Minibinder variants against proteasome assembly chaperone 3

The target was proteasome assembly chaperone 3 from Candidatus Lokiarchaeota. Its binding site was a largely hydrophobic patch of strands, bordered by loops carrying both polar and nonpolar side chains.

Target sequence: MKLIQEDSVQIEDVKIYLRIYKLHKSFLILLSNKEKMGIGDVTLGTPSKIEGIKSSSSTFNLFGVHNNLISSVIAKKSAFCLKQPVLVLFFCTVEVEENSFIKPLISFLNRNLNDIQENT

The binder was a 68-residue minibinder that met this site with two helices and the loop between them.

Starting sequence: SDMENFIYDLEQVLDFLADIAKGNGIGEERARDMLLTMAKRFSARQGVSLERLREIVDRVVATYDRRN

Modelled complex:
């Protein structure tokens, strides 16, 4: 697999690191407050075959503080934008307020997804 | 083929997850169970037999103790 995006953003008191890998027919997306990364929430995002229908997701929790809403939103948005299945690993070791964290995180994600789409 | 591309991507993902698991101190047997559970979930819509998924996981785990 090939690393195609690497970025970070400061959201309130938390720095979030992003890596996106391209596979043959899918993407692997890593998000964490730790630069090393880890396995926390594991979410599969699947694009809809019907235009205008939302992507679906399924989350599996392992370690860290769980953020099922954030992980689901990331996976659905990414699968929709990339038109392929995505696997999202979200590992966070600190509590975040989901309602205030989601919007800046999705803005950050969108910038990086747009970079991928313009390079293909 | 679409199935061959999926199997290739699945094995790459499981191999990457094994690296992360080893780096986080997860033992080989727990890692095997985790990887098989994930393989089943990732392939639920692809029709990959459980026997095939176990073979893929066994290949990934064969090098587990040597991972950094």
């Amino acid at each position: 697999m090939k690393l195609i995006q690497e970025d970070s953003v400061q959201i309130e008191d938390v720095k979030i690191y992003l890596r996106i890998y391209k596979l043959h027919k899918s993407f692997l997306i890593l998000l964490s407050n730790k630069e090393k990364m880890g396995i926390g929430d594991v979410t599969l995002g699947t694009p809809s075959k019907i235009e205008g229908i939302k992507s679906s997701s399924s989350t599996f929790n392992l370690f860290g503080v769980h953020n099922n809403l954030i992980s689901s939103v990331i996976a659905k948005k990414s699968a929709f934008c990339l038109k392929q299945p995505v696997l999202v690993l979200f590992f966070c070791t600190v509590e975040v307020e989901e309602n205030s964290f989601i919007k800046p995180l999705i803005s950050f994600l969108n910038r990086n997804l747009n970079d991928i789409q313009e390079n293909t | 083929s679409d199935m061959e591309n999926f199997i290739y991507d699945l094995e790459q993902v499981l191999d990457f997850l094994a690296d992360i698991a080893k780096g986080n101190g997860i033992g080989e047997e727990r890692a095997r169970d985790m990887l098989l559970t994930m393989a089943k979930r990732f392939s639920a819509r692809q029709g990959v037999s459980l026997e095939r998924l176990r073979e893929i996981v066994d290949r990934v785990v064969a090098t587990y103790d040597r991972r950094n």

All structures and outcomes here were computed predictions, and none was measured in a laboratory. Each design was made from, and compared with, the best design up to that point, called the parent.

1. Changing binder phenylalanine 42 to tyrosine, in helix 2, left predicted binding about unchanged. The phenylalanine had rested against target Val42 and Leu87, whereas the tyrosine met target Ser26 and hydrogen-bonded to it. Binder Asp9 lost its own bond to that serine, so gains and losses may have cancelled. The parent was kept.

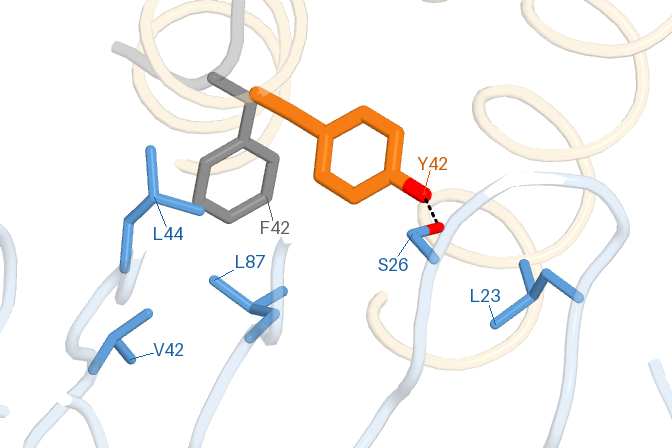
Phenylalanine 42 to tyrosine, with the old side chain in gray, the new one in orange and target residues, including Ser26, Val42 and Leu87, in blue. Throughout, dashed lines are the polar contacts of just the one model drawn; the discussion ignores those that don't recur across predictions.

2. Aspartate 9 to arginine, in helix 1, was predicted to diminish binding greatly. The aspartate had touched target Leu23 and His24 and made hydrogen bonds to His24, Ser26 and the backbone of His24 and Lys25. The variant could not be placed reliably on the target and was dropped. A long, positive side chain may have been unwelcome so close to target Lys25.

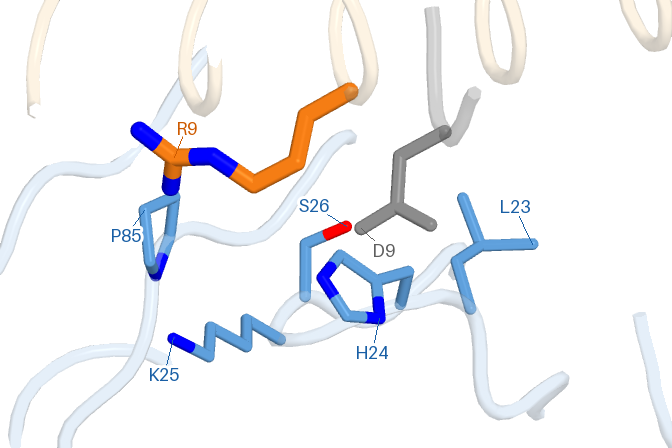
Aspartate 9 to arginine, beside target Leu23, His24, Lys25 and Ser26.

3. With methionine 34 changed to glutamine in helix 2, the design came out about level in the prediction, and the parent stayed. The methionine had lain against target Ile39 and Leu62. The glutamine kept Leu62 and exchanged Ile39 for target Phe63, bonding to its backbone. That gain was perhaps offset elsewhere, as binder Asp9 lost its bond to target Ser26 and binder Met38 left target Val42.

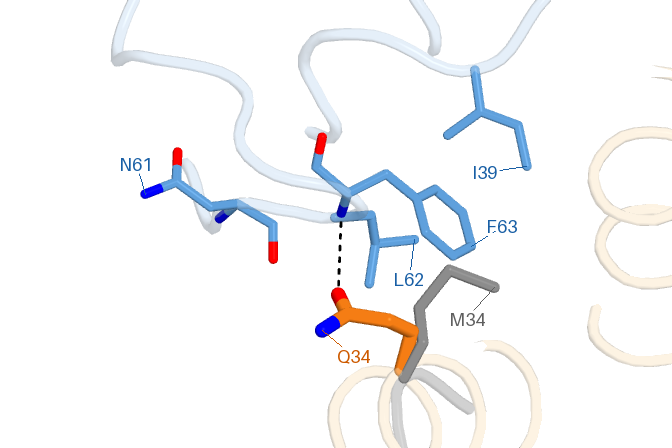
Methionine 34 to glutamine, near target Ile39, Leu62 and Phe63.

4. Aspartate 9 to histidine, together with methionine 38 to valine, gave a poorer predicted binder. The first change removed the carboxylate that bonded to the target's His24 loop, and the second shortened a helix 2 side chain that had reached target Val42, Phe60 and Leu62. No dependable model of the complex emerged, and the loss could not be assigned to either change. Neither was kept.

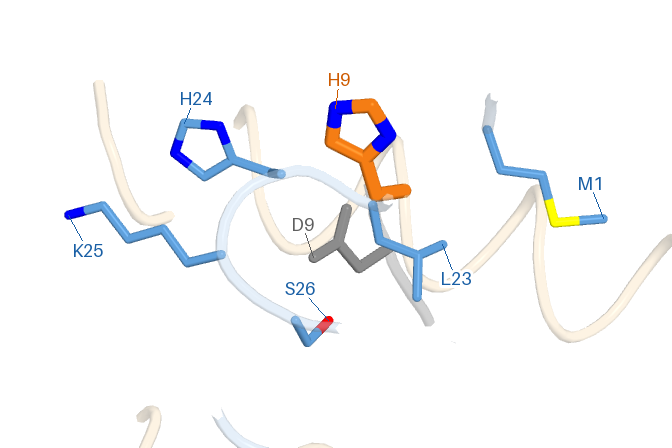
Aspartate 9 to histidine, shown with target Leu23, His24, Lys25 and Ser26.

5. Glutamine 12 to tryptophan in helix 1, paired with phenylalanine 42 to leucine, was expected to reduce affinity and was set aside. The tryptophan touched target Met1 just as the glutamine had, while the leucine held target Leu87 but lost Val42. Binder Tyr8, Arg30 and Thr37 also lost contact with target His24, Phe63 and Phe60, respectively. This suggested a looser fit overall, which either change could have caused.

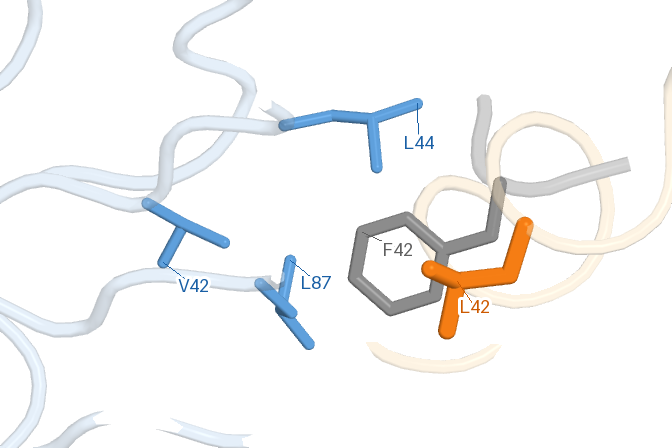
Phenylalanine 42 to leucine, next to target Val42, Leu44 and Leu87.

6. Changing arginine 30 to glutamate and arginine 41 to aspartate put the design far behind in the prediction. These helix 2 arginines had leaned on target Phe63 and Phe60, respectively. Shorter, acidic side chains probably suited those aromatic surfaces poorly, although there was no trustworthy placement to confirm this and the two effects were not separated. The parent remained.

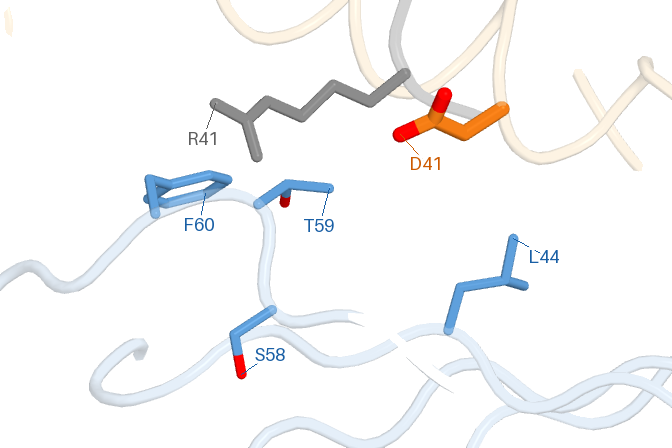
Arginine 41 to aspartate, with target Leu44, Ser58, Thr59 and Phe60.

7. Aspartate 9 to tryptophan made little difference to predicted binding and was not adopted. Of the aspartate's contacts, only a hydrogen bond to target Ser26 remained, and binder Arg30 came away from target Phe63. The aspartate's bonding network thus appeared replaceable, which pointed to charge more than bulk as the trouble with arginine in design 2.

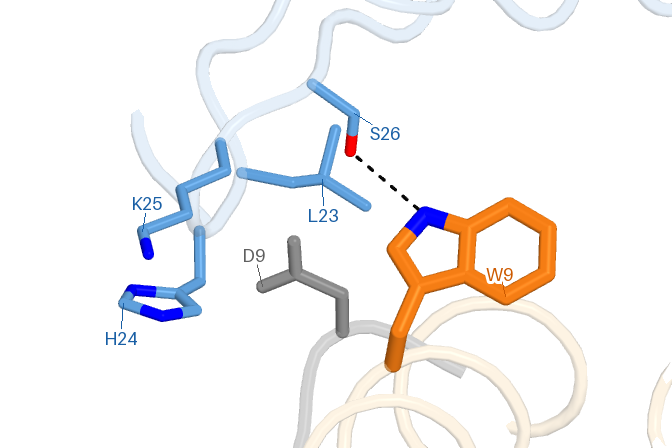
Aspartate 9 to tryptophan, alongside the target loop from Leu23 to Ser26.

8. Methionine 38 to isoleucine improved predicted binding, and this design became the parent. The isoleucine kept target Val42 but gave up Phe60 and Leu62. Elsewhere, binder Asp2 formed a salt bridge with target Lys25, and binder Asn5 and Ile26 reached target His24 and Leu62. Binder Asp9 lost its bond to target Ser26, and binder Arg30 and Arg41 left their phenylalanine partners. The compact, branched side chain may have let the helices settle differently, though such mixed contacts did not clearly explain the gain.

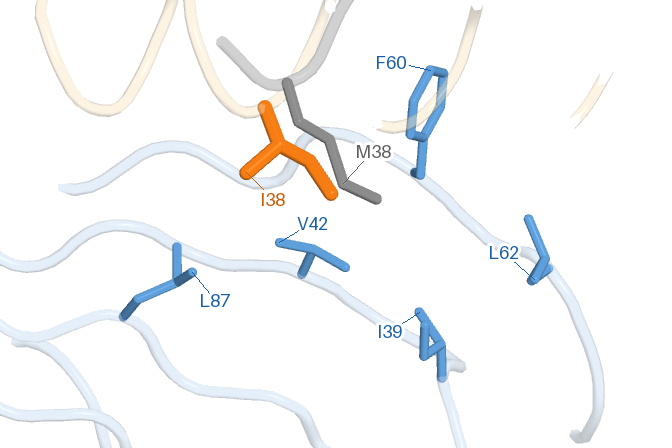
Methionine 38 to isoleucine, among target Val42, Phe60 and Leu62.

9. After a change of tyrosine 8 to arginine in helix 1, predicted binding was essentially the same. Both side chains lay against target His24 and no other contact shifted, so an aromatic ring seemed unnecessary here. The tyrosine stayed.

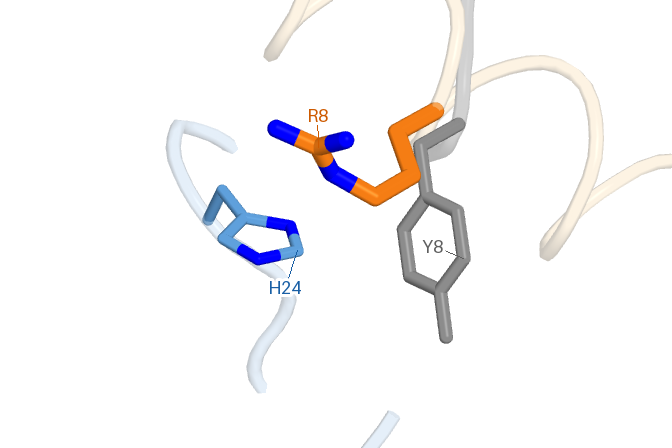
Tyrosine 8 to arginine, beside target His24.

10. Arginine 41 to valine was predicted to boost binding greatly. In the parent, the arginine had only grazed target Leu44, Ser58 and Thr59. The valine sat against target Val42 and Leu44, and binder Ile20 gained contact with target Met37. A small hydrophobic group probably matched this nonpolar strand surface better than a long, charged one. The change was carried forward with Ile38.

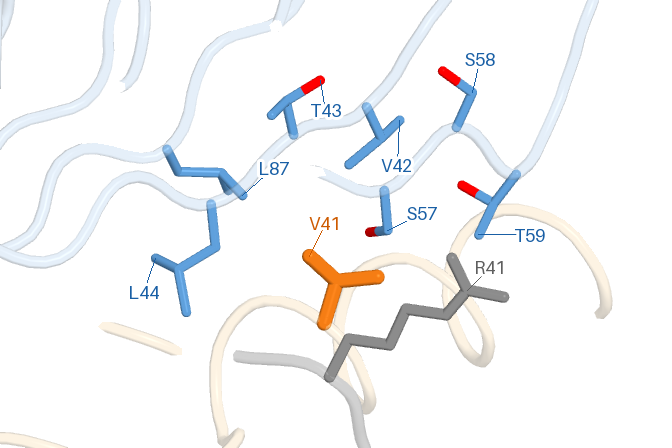
Arginine 41 to valine, near target Val42, Leu44, Ser58 and Thr59.

11. Asparagine 5 to aspartate in helix 1, combined with phenylalanine 42 to methionine, produced a much poorer predicted binder and was discarded. The aspartate kept target His24 and added a salt bridge to Lys25, while binder Asp9 gained bonds to the same loop. However, the phenylalanine had been touching target Leu23, Ser26 and Leu87, and the methionine reached only Leu87. Binder Ile20 also left target Met37. Lost packing may have outweighed the polar gains, but neither change was tested alone.

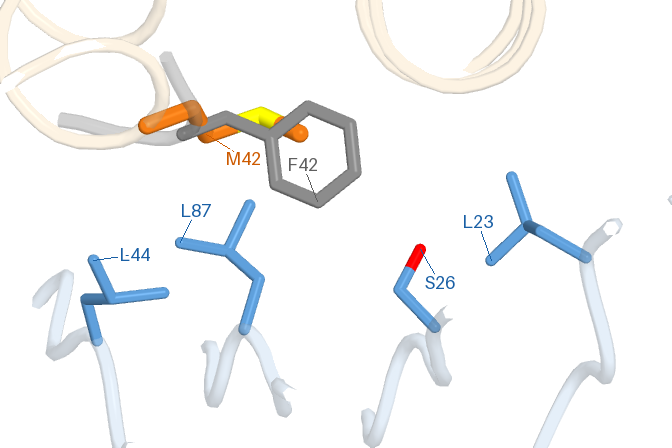
Phenylalanine 42 to methionine, with target Leu23, Ser26 and Leu87.

12. Leucine 17 to tyrosine, in helix 1, sharply reduced predicted binding, so the leucine was retained. The tyrosine preserved contact with target Ile39 and Leu89 and added Leu28. Binder Asp9 and Gln12 also gained contacts, while binder Ile20 lost target Met37. The contacts alone did not account for so large a drop, but a bulkier ring with a polar hydroxyl may have fitted this hydrophobic patch badly.

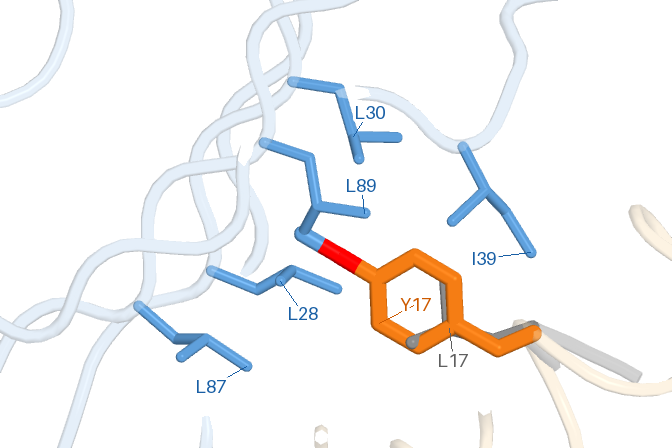
Leucine 17 to tyrosine, among target Leu28, Ile39 and Leu89.

13. With asparagine 5 changed to histidine, the design came out behind in the prediction and was not kept. The side chain's contact moved from target His24 to Lys25. Binder Asp9 gained hydrogen bonds to that loop and binder Ile38 reached target Ile39, so the contacts offered no clear reason for the decline.

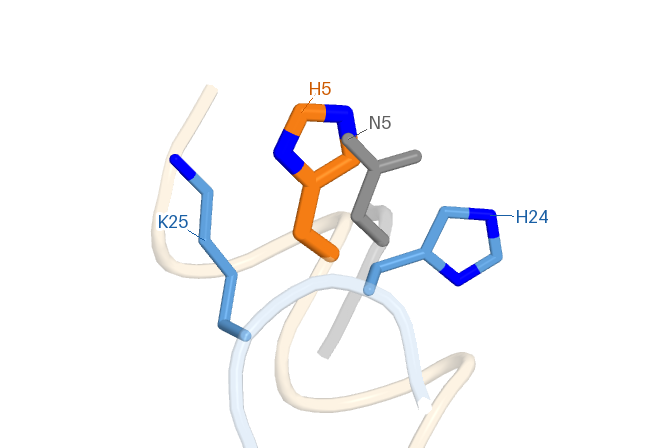
Asparagine 5 to histidine, next to target His24 and Lys25.

14. Aspartate 9 to glutamate plus phenylalanine 16 to leucine, both in helix 1, left expected affinity about where it was, and the parent stood. The glutamate still touched target Leu23 and His24 and bonded to the His24 backbone, though no longer to its side chain. The leucine kept target Met1 and Tyr21 but fell short of Leu28 and Leu30. Binder Gln12 and Ile38 gained contacts as Tyr8 and Leu17 lost them, consistent with an even trade.

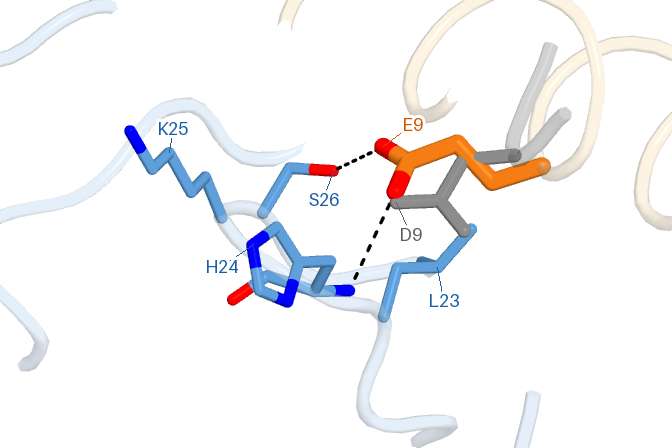
Aspartate 9 to glutamate, beside target Leu23, His24, Lys25 and Ser26.

15. Aspartate 2 to tyrosine and isoleucine 20 to glutamine, toward opposite ends of helix 1, were together expected to reduce affinity greatly. The tyrosine touched target Lys25 but could not replace the salt bridge. The glutamine kept target Ile39 while losing Met37 and Gly38, and binder Met34 left target Leu62. The missing charge pair, the polar group on a hydrophobic surface, or both could have been responsible. Both changes were dropped.

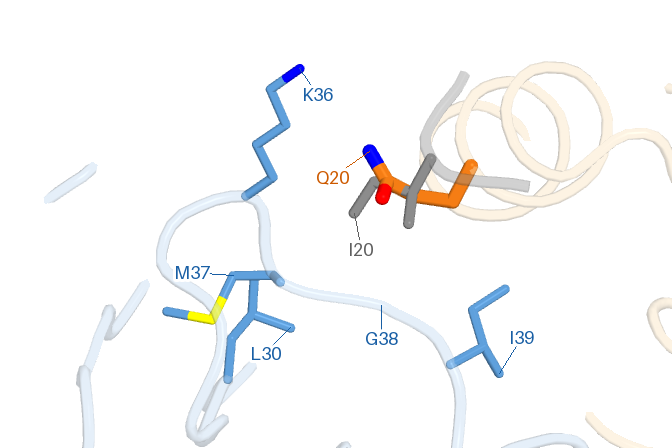
Isoleucine 20 to glutamine, near target Met37, Gly38 and Ile39.

16. Phenylalanine 16 to leucine, together with methionine 34 to alanine, gave a better predicted binder, and both were kept. The leucine again held target Met1 and Tyr21 without Leu28 and Leu30. The alanine retained target Leu62 but not Ile39 or Phe60, while binder Ile26 reached target Ile39 and binder Gln12 met target Met1. Smaller side chains may have let their neighbours approach more closely. Design 14 hinted that the alanine mattered, but its extra change at position 9 left the credit uncertain.

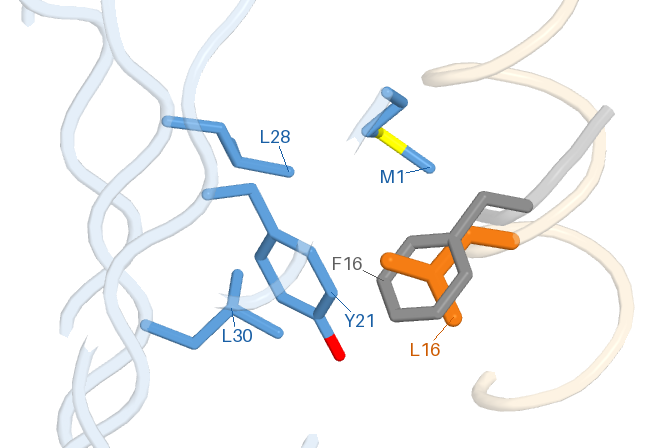
Phenylalanine 16 to leucine, with target Met1, Tyr21, Leu28 and Leu30.

Design 16 was the best overall, differing from the start at binder Leu16, Ala34, Ile38 and Val41. It came out far ahead of the starting design in the prediction, and its interface was modelled with confidence.

Final sequence: SDMENFIYDLEQVLDLLADIAKGNGIGEERARDALLTIAKVFSARQGVSLERLREIVDRVVATYDRRN

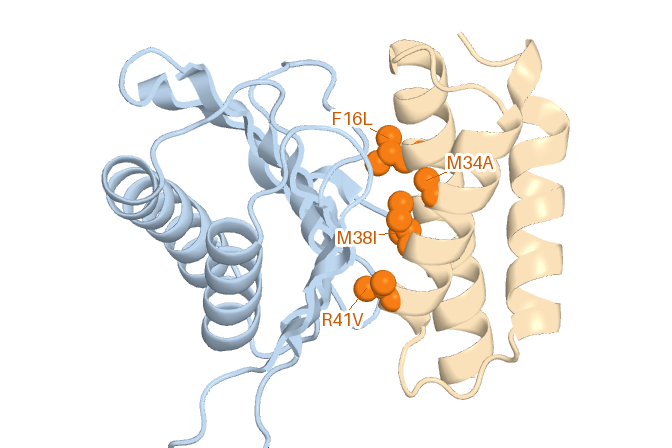
The whole final complex, with the target in pale blue, the binder in pale orange and the side chains that differ from the start as orange spheres.

Overall, the predictions favored compact hydrophobic side chains on helix 2. Binder Val41 lay on target Val42, Leu44 and Phe60, and binder Ile38 on target Val42 and Leu62, and each had improved predicted binding as a single change. The rest of the hydrophobic interface included binder Val13 on target Leu23 and Leu28, binder Leu17 on target Ile39 and Leu89, binder Ile20 along target Met37 to Ile39, and binder Phe42 near target Leu23 and Leu87. Leucine at binder position 16 and alanine at 34 were favored as a pair, and position 42 accepted either phenylalanine or tyrosine.

At the polar edge, the best predicted binder set Asp2 against target Lys25, and Asn5 and Asp9 against target His24, with some latitude at binder positions 8 and 9. The predictions disfavored arginine at 9, tyrosine at 17 and histidine at 5. Paired changes argued less firmly against acidic residues at 30 and 41, a polar residue at 20, and loss of the acid at 2 or the ring at 42. Added contacts alone were an unreliable guide, and matching each side chain's size and polarity to the surface it faced appeared to matter more.